Biochemist: A lone phenylalanine stands out among the aliphatic and charged side chains of this site, on an anti-sigma regulatory factor (a Ser/Thr protein kinase) from Halodesulfovibrio.

The target is: MKLIADVEKLTKVFSYIENVLTEEEVVLVPKIKLVAEELFVNVAMHVKDTEDKTVEIELSAVEDEDNTWKLTFIDNGPVYNPLEEAKEPDLDAGVEERVIGGLGVHLIKHMTDRQYYERTPTEKNVLQIFFKK

The starting 84-residue minibinder is: MLTRRRRRRRRLLERRISTTLEFYQQSLRQFPQFKKKVRRQARRRGRLSRREARKTRRTEKEFKELIAILEARLPFLIAALRAV

This is the structural model for those sequences.
Amino acid sequence: MKLIADVEKLTKVFSYIENVLTEEEVVLVPKIKLVAEELFVNVAMHVKDTEDKTVEIELSAVEDEDNTWKLTFIDNGPVYNPLEEAKEPDLDAGVEERVIGGLGVHLIKHMTDRQYYERTPTEKNVLQIFFKK
Amino acid sequence: MLTRRRRRRRRLLERRISTTLEFYQQSLRQFPQFKKKVRRQARRRGRLSRREARKTRRTEKEFKELIAILEARLPFLIAALRAV
Repeated sequence: MKLIADVEKLTKVFSYIENVLTEEEVVLVPKIKLVAEELFVNVAMHVKDTEDKTVEIELSAVEDEDNTWKLTFIDNGPVYNPLEEAKEPDLDAGVEERVIGGLGVHLIKHMTDRQYYERTPTEKNVLQIFFKK
Repeated sequence: MLTRRRRRRRRLLERRISTTLEFYQQSLRQFPQFKKKVRRQARRRGRLSRREARKTRRTEKEFKELIAILEARLPFLIAALRAV
């Protein structure tokens, strides 16, 4: 599905995930929604001019790997890999906000099987996150 | 300017608190249902295969981890909202 990169669209993202996973293992649904929230919020915050910028989201089973789901994010914003820790945190942010930012990347790596990021020659960020059932 | 940025940050945190609570409540409903389903299967078949047993243990661990993560996340988000 393709959306304007705006946090207002999160409910559509959650509904999409629920519709794809209607008969899947129950723990997988909130798990994937939580990871998708972290990624979507991070992308939406880094994509300027939300009226012109979009995020494509795909959740699909991996055909040659049993019990594996792949969540794909594709955006046309500036180069940004949310899997990399910031070298310097936002010093104007409160202590709790800085901890939450670090937890976001840690959360993704802890809760998922593997993650890949690529900046394409066509100026897109492609992020792939894999979940085991 | 700064007030607009602060309002945007506040709304974002409020959404994250709401979704975290929703996911937490969903997990708390689903975990007992999963355990009940596993017990029902074991009664019908006598016992689970090795593959089924490993998957069951993995799923229980993942439920417990997800619930713990959501419980730990809420106070951080609330504190962050209060700091805006």

Structural biologist: Two binder helices form the interface. Every structure and binding effect here is computed, not measured. Each design is compared with the template, the best so far.

Biochemist: What does the binder change F63Y do?

Structural biologist: Phe63 rests on target Val26 and Val27. The design is about level by the score, so the template stays. Tyr63 keeps only Val27, and its hydroxyl apparently adds nothing.

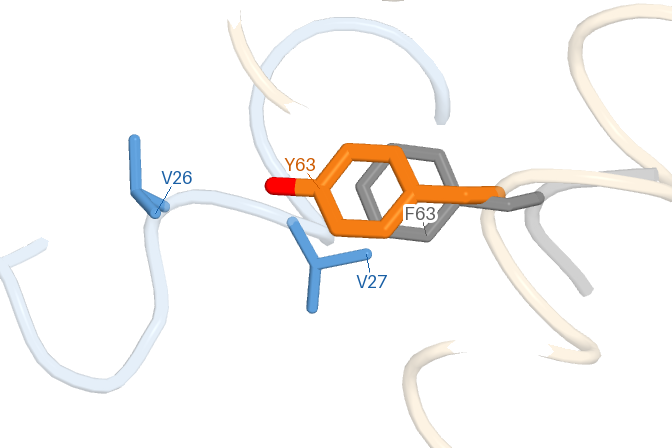
F63Y by target Val26 and Val27, with the old side chain gray, the new orange and target residues blue. In every panel, a dashed line is a polar contact in that particular model; a bond that most other predictions lack is treated as absent in the text.

Biochemist: And Q26M+I69Q?

Structural biologist: Gln26 touches target Pro30 and hydrogen-bonds to Lys33; Ile69 meets target Leu107 and Met111. Predicted binding is far weaker, with no reliable pose. Losing the hydrogen bond or putting an amide against hydrophobic residues could be responsible.

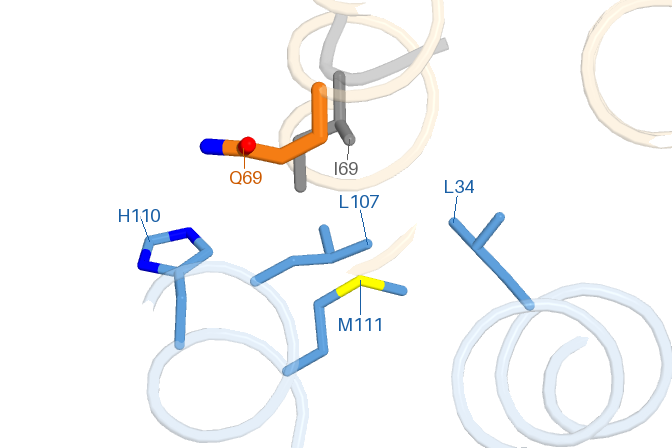
I69Q near target Leu107 and Met111.

Biochemist: What about Q30W+R51N+R73M?

Structural biologist: Gln30 contacts target Val26, Arg51 grazes target Asn67, and Arg73 lies on target Leu34 while pairing with Glu37 and Glu38. This design is far inferior by the score. Its placement is uncertain, perhaps because methionine cannot balance those glutamates.

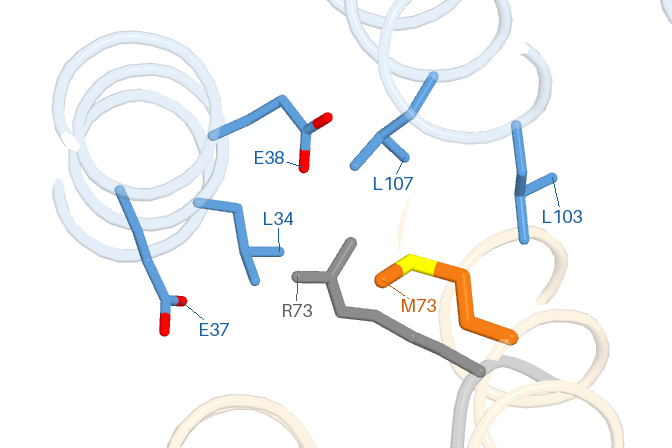
R73M beside target Leu34, Glu37 and Glu38.

Biochemist: E62F?

Structural biologist: Glu62 forms a salt bridge with target Lys31. The change is expected to reduce affinity greatly. No dependable pose emerges, suggesting that this charge pair helps position the binder.

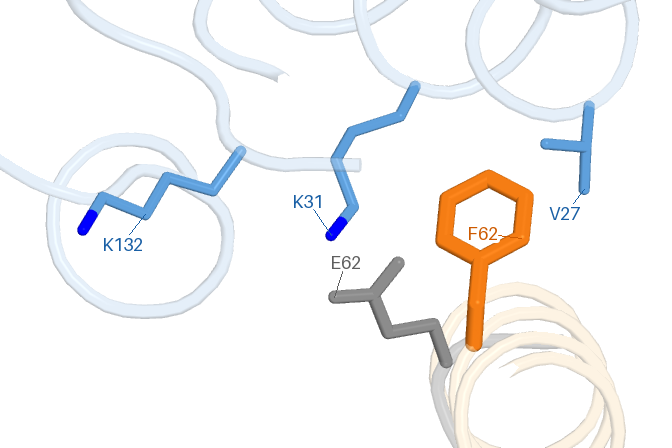
E62F near target Val27 and Lys31.

Biochemist: How does L70S+R73Y fare?

Structural biologist: Leu70 and Arg73 share target Leu34, and the arginine also engages the glutamate pair. The design is predicted to bind much more weakly and has no settled placement. Hydrophobic cover and charge go together, so either loss may matter.

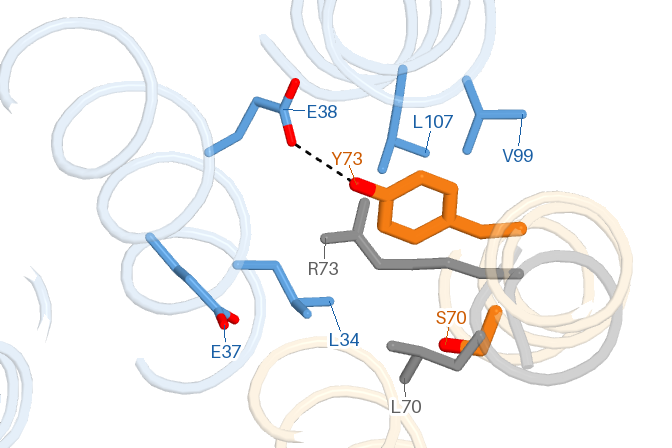
L70S+R73Y around target Leu34, Glu37 and Glu38.

Biochemist: And L12A+F63E?

Structural biologist: Leu12 nestles against target Val7, Val41 and Met45, and Phe63 against target Val26 and Val27. By the score, this is far inferior. The pose is unresolved; shrinking one hydrophobic side chain and charging another plausibly undermines both patches.

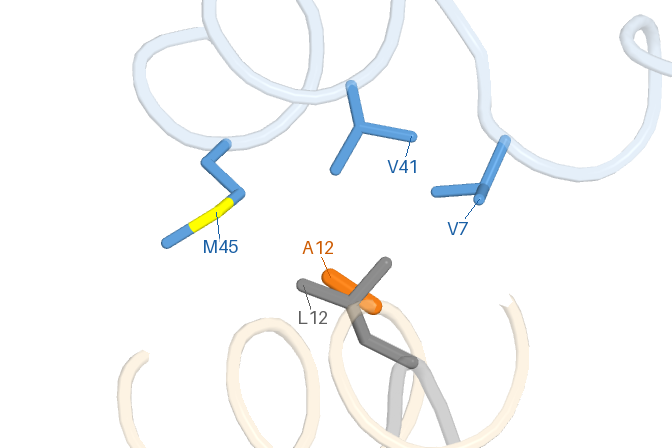
L12A among target Val7, Val41 and Met45.

Biochemist: What happens with R16H?

Structural biologist: Arg16 pairs with target Glu38 and touches Val41. Histidine is expected to reduce affinity. It still touches both and hydrogen-bonds to target Glu37, but binder Arg73 loses its bridge to Glu37, and binder Arg9 its bridge to target Glu97. The ring may disturb its neighbours.

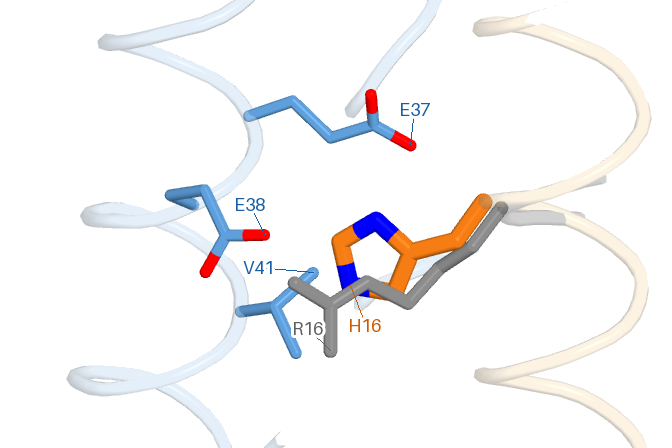
R16H beside target Glu37, Glu38 and Val41.

Biochemist: L66Y+I69N+R73N?

Structural biologist: Leu66 lies against target Pro30 and Lys31, Ile69 against target Leu107 and Met111, and Arg73 by target Leu34 and the glutamates. Much weaker binding is predicted, without a trustworthy pose. Extra bulk, extra polarity and lost charge are all candidates.

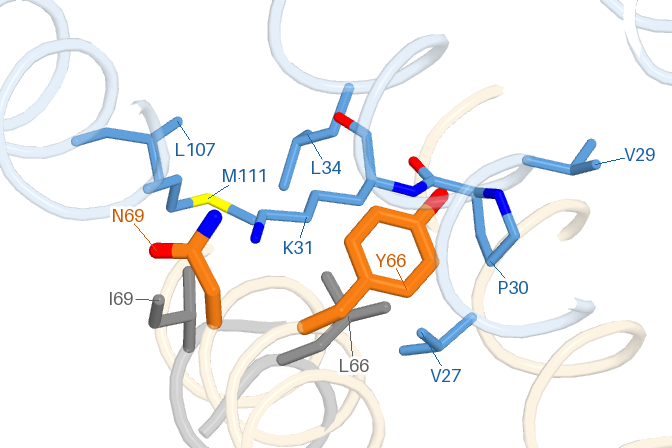
L66Y+I69N laid onto the earlier design's pose, near target Pro30, Lys31, Leu107 and Met111.

Biochemist: What about R73K+F76I+V84D?

Structural biologist: Arg73 has those same partners, Phe76 touches target Val99 and Leu103, and Val84 has no steady contact. Expected affinity hardly moves, and the template stays. Lys73 keeps the salt bridges, while Ile76 meets target Glu96, Val99 and Ile100. The changes could be neutral or could cancel.

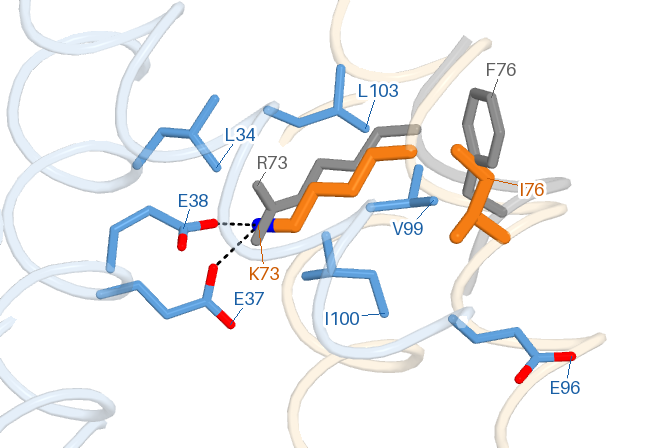
R73K+F76I near target Glu37, Glu38, Val99 and Ile100.

Biochemist: And R73K alone?

Structural biologist: Again this replaces the arginine spanning target Leu34, Glu37 and Glu38. The design is predicted to bind more tightly and becomes the template. Lys73 leaves Leu34 but holds the glutamates, and binder Arg8, Glu65 and Ala72 gain contacts. A compact cation may fit better here, a benefit that F76I, V84D or both apparently offset.

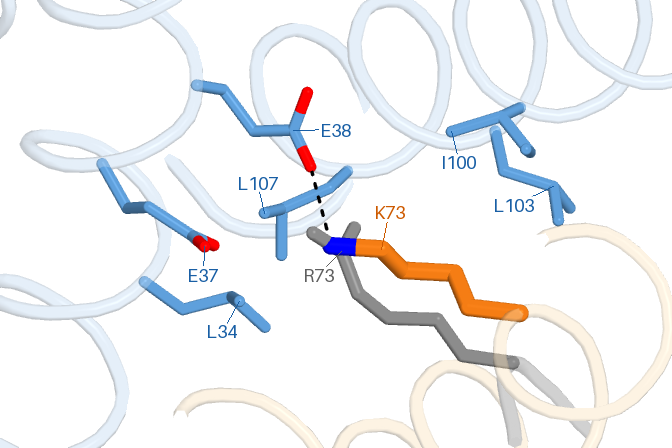
R73K beside target Leu34, Glu37 and Glu38.

Biochemist: How about R5M+L12H+K55G?

Structural biologist: Arg5 pairs with target Asp92 and Lys55 with target Glu25, while Leu12 fills the patch around target Val7. A large drop in affinity is expected. Those bridges vanish, and His12 only brushes target Val7 and Val41. Lost charge pairing and poorer packing may both contribute.

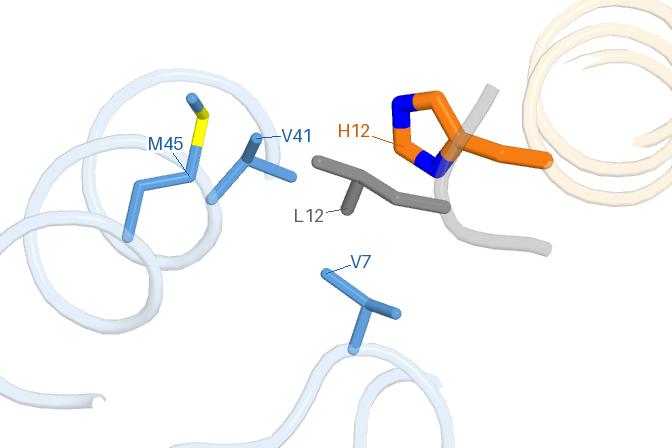
L12H among target Val7, Val41 and Met45.

Biochemist: R58L+L70K+L77R?

Structural biologist: Arg58 hydrogen-bonds to the backbone of target Lys133; Leu70 and Leu77 touch target Leu34 and Ile100, respectively. The result is far inferior by the score and cannot be placed reliably. Charges probably suit those hydrophobic contacts badly, though no change is isolated.

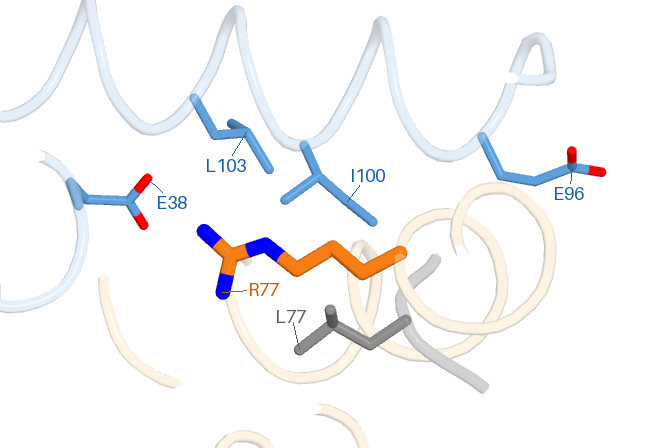
L77R laid onto the earlier design's pose, near target Glu96 and Ile100.

Biochemist: What does R8E+F23Y+A72I do?

Structural biologist: Arg8 bonds to the backbone of target Ala44, and Ala72 touches target Leu103. Phe23 meets the target's lone site phenylalanine, Phe14, plus Lys33 and Leu34. Binding is predicted to be far weaker. Glu8 disengages, Tyr23 loses Leu34, and Ile72 keeps Leu103. The charge reversal or added hydroxyl might explain it.

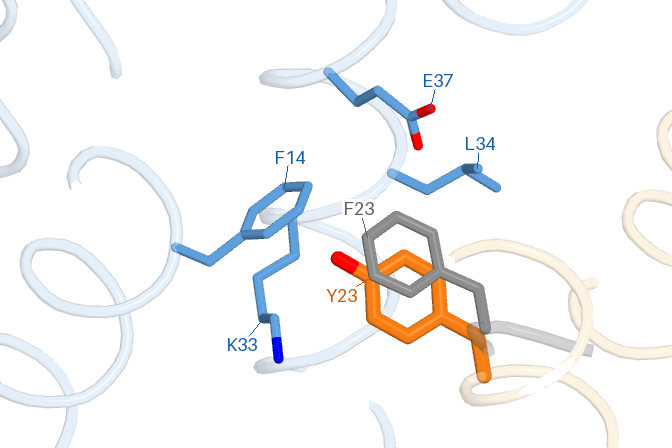
F23Y against target Phe14, Lys33 and Leu34.

Biochemist: And E62I+A72L?

Structural biologist: Glu62 touches target Val27 and pairs with Lys31; Ala72 meets target Leu103. This is expected to reduce affinity sharply. Ile62 and Leu72 preserve the packing, but the bridge is gone. Together with E62F, that points to a need for the acid.

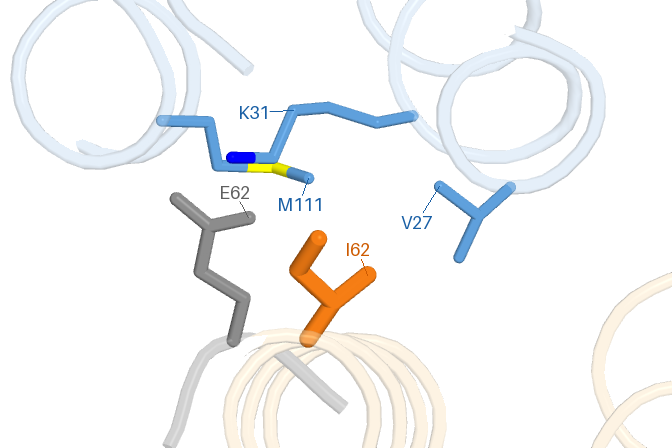
E62I near target Val27 and Lys31.

Biochemist: R5A+R16K+E65R?

Structural biologist: Arg5 pairs with target Asp92, Arg16 engages target Glu38 and Val41, and Glu65 touches target Met111. The design is far inferior by the score. Ala5 loses contact, Lys16 keeps Glu38 but trades Val41 for Glu37, and Arg65 moves to target His110. The lost Asp92 bridge is one possible cause.

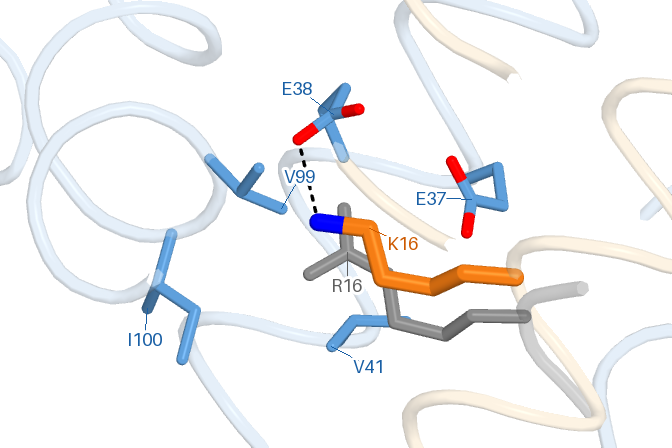
R16K beside target Glu37, Glu38 and Val41.

Biochemist: What about E14K?

Structural biologist: Binder Glu14 has no lasting target contact. The design is predicted to bind far more weakly. Lys14 has none either, and the scattered shifts elsewhere do not explain the result.

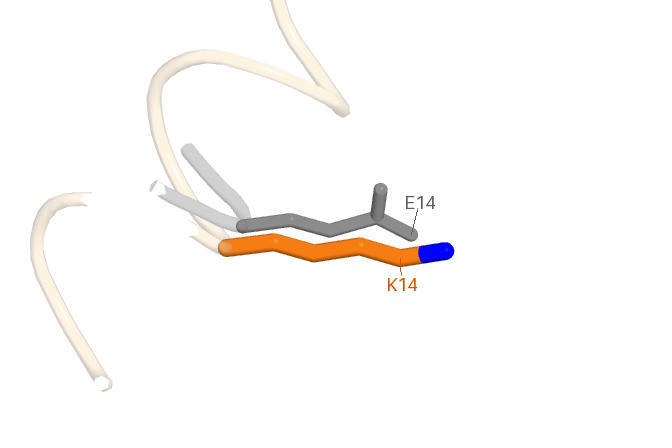
E14K, with no target residue close enough to draw.

Biochemist: How does F23L+Q25N fare?

Structural biologist: Phe23 sits on target Phe14, Lys33 and Leu34; Gln25 has no steady partner. Superior by the score, this design becomes the template. Leu23 keeps those contacts and adds target Pro30, while binder Thr19 regains a hydrogen bond to target Glu37. Leucine may settle in more easily, though Asn25, still without a partner, could contribute.

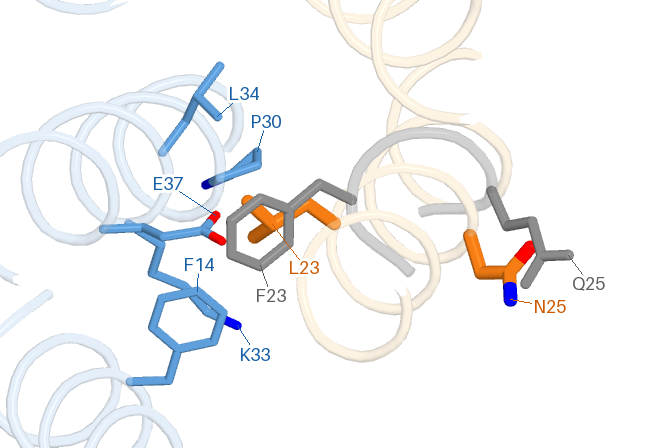
F23L+Q25N with target Phe14, Pro30, Lys33 and Leu34.

Biochemist: And R15I+R16L+P75A?

Structural biologist: Arg15 touches target Val7 and Leu10 and pairs with Glu8. Arg16 bridges to target Glu37 and Glu38 and touches Val41; Pro75 makes no steady contact. The combination is expected to enhance affinity and is carried forward. Ile15 meets target Val7 and Glu8, and Leu16 target Glu37 and Ile100. Hydrophobic packing may compensate for the bridges, and alanine may steady the helix, but the credit cannot be divided.

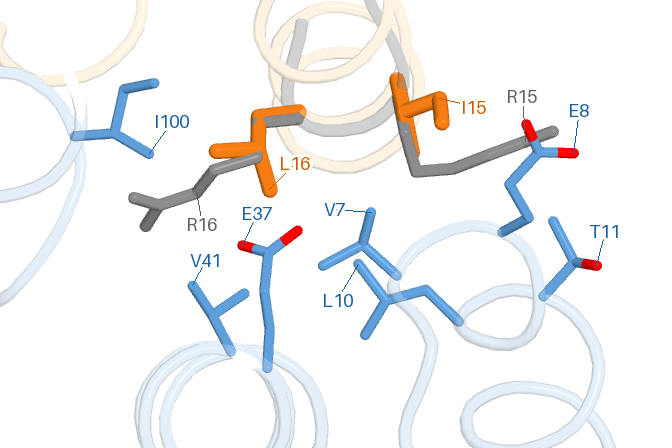
R15I+R16L near target Val7, Glu8, Glu37 and Ile100.

Biochemist: E22P+Q26F+F76L?

Structural biologist: Glu22 touches target Phe14 and pairs with Lys33, Gln26 engages target Pro30 and Lys33, and Phe76 rests on target Val99. Predicted binding is weaker, so the template stays. Phe26 covers target Val26, Val29 and Pro30, but Pro22 loses contact and Leu76 only skims Val99. Abandoning Lys33 or straining the helix with proline may outweigh the new packing.

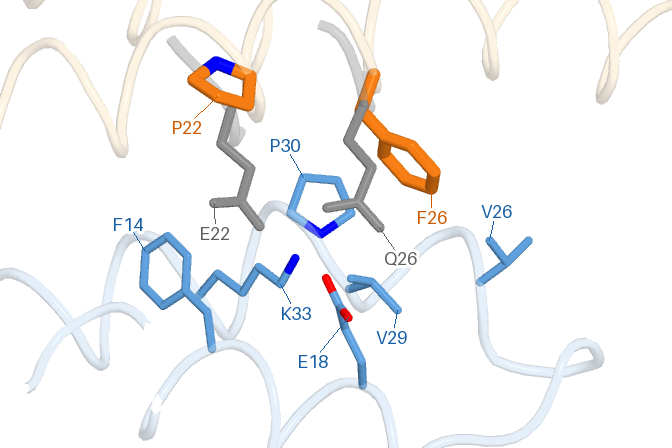
E22P+Q26F with target Phe14, Val26, Pro30 and Lys33.

Biochemist: Which design is best overall?

Structural biologist: The one carrying R15I+R16L+F23L+Q25N+R73K+P75A. It is far superior to the start by the score, with a confidently predicted interface.

Its sequence is: MLTRRRRRRRRLLEILISTTLELYNQSLRQFPQFKKKVRRQARRRGRLSRREARKTRRTEKEFKELIAILEAKLAFLIAALRAV

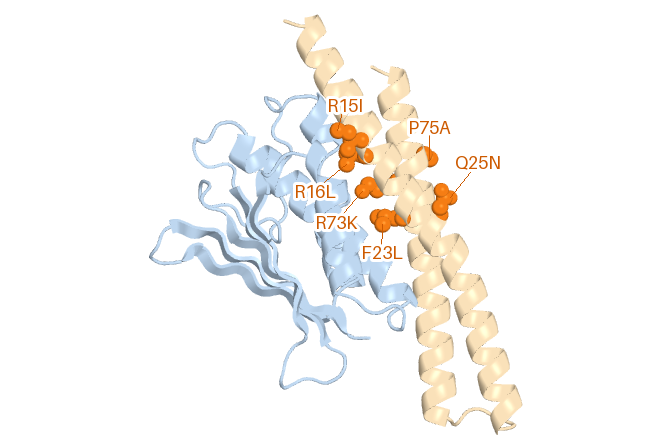
The final complex, target pale blue and binder pale orange, with side chains that differ from the start as orange spheres.

Biochemist: So what does this target want from a binder?

Structural biologist: The predictions favor hydrophobic packing anchored by charge pairs. Single changes give the clearest evidence: lysine at binder position 73, facing target Glu37 and Glu38, and glutamate at 62, facing target Lys31.

Combined changes suggest aliphatic side chains at binder positions 12 and 15 for target Val7, at 16 for Ile100, at 23 for Phe14, at 66 for Pro30, at 69 for Leu107 and at 70 for Leu34. Binder Phe63 covers target Val26 and Val27, while binder Glu22 and Gln26 give target Lys33 polar partners.

The predictions disfavor designs that put polar or charged residues at binder positions 12, 69 or 70, neutral ones at 62 or 73, or histidine at 16. They also disfavor lysine at binder position 14, even though it makes no steady contact with the target.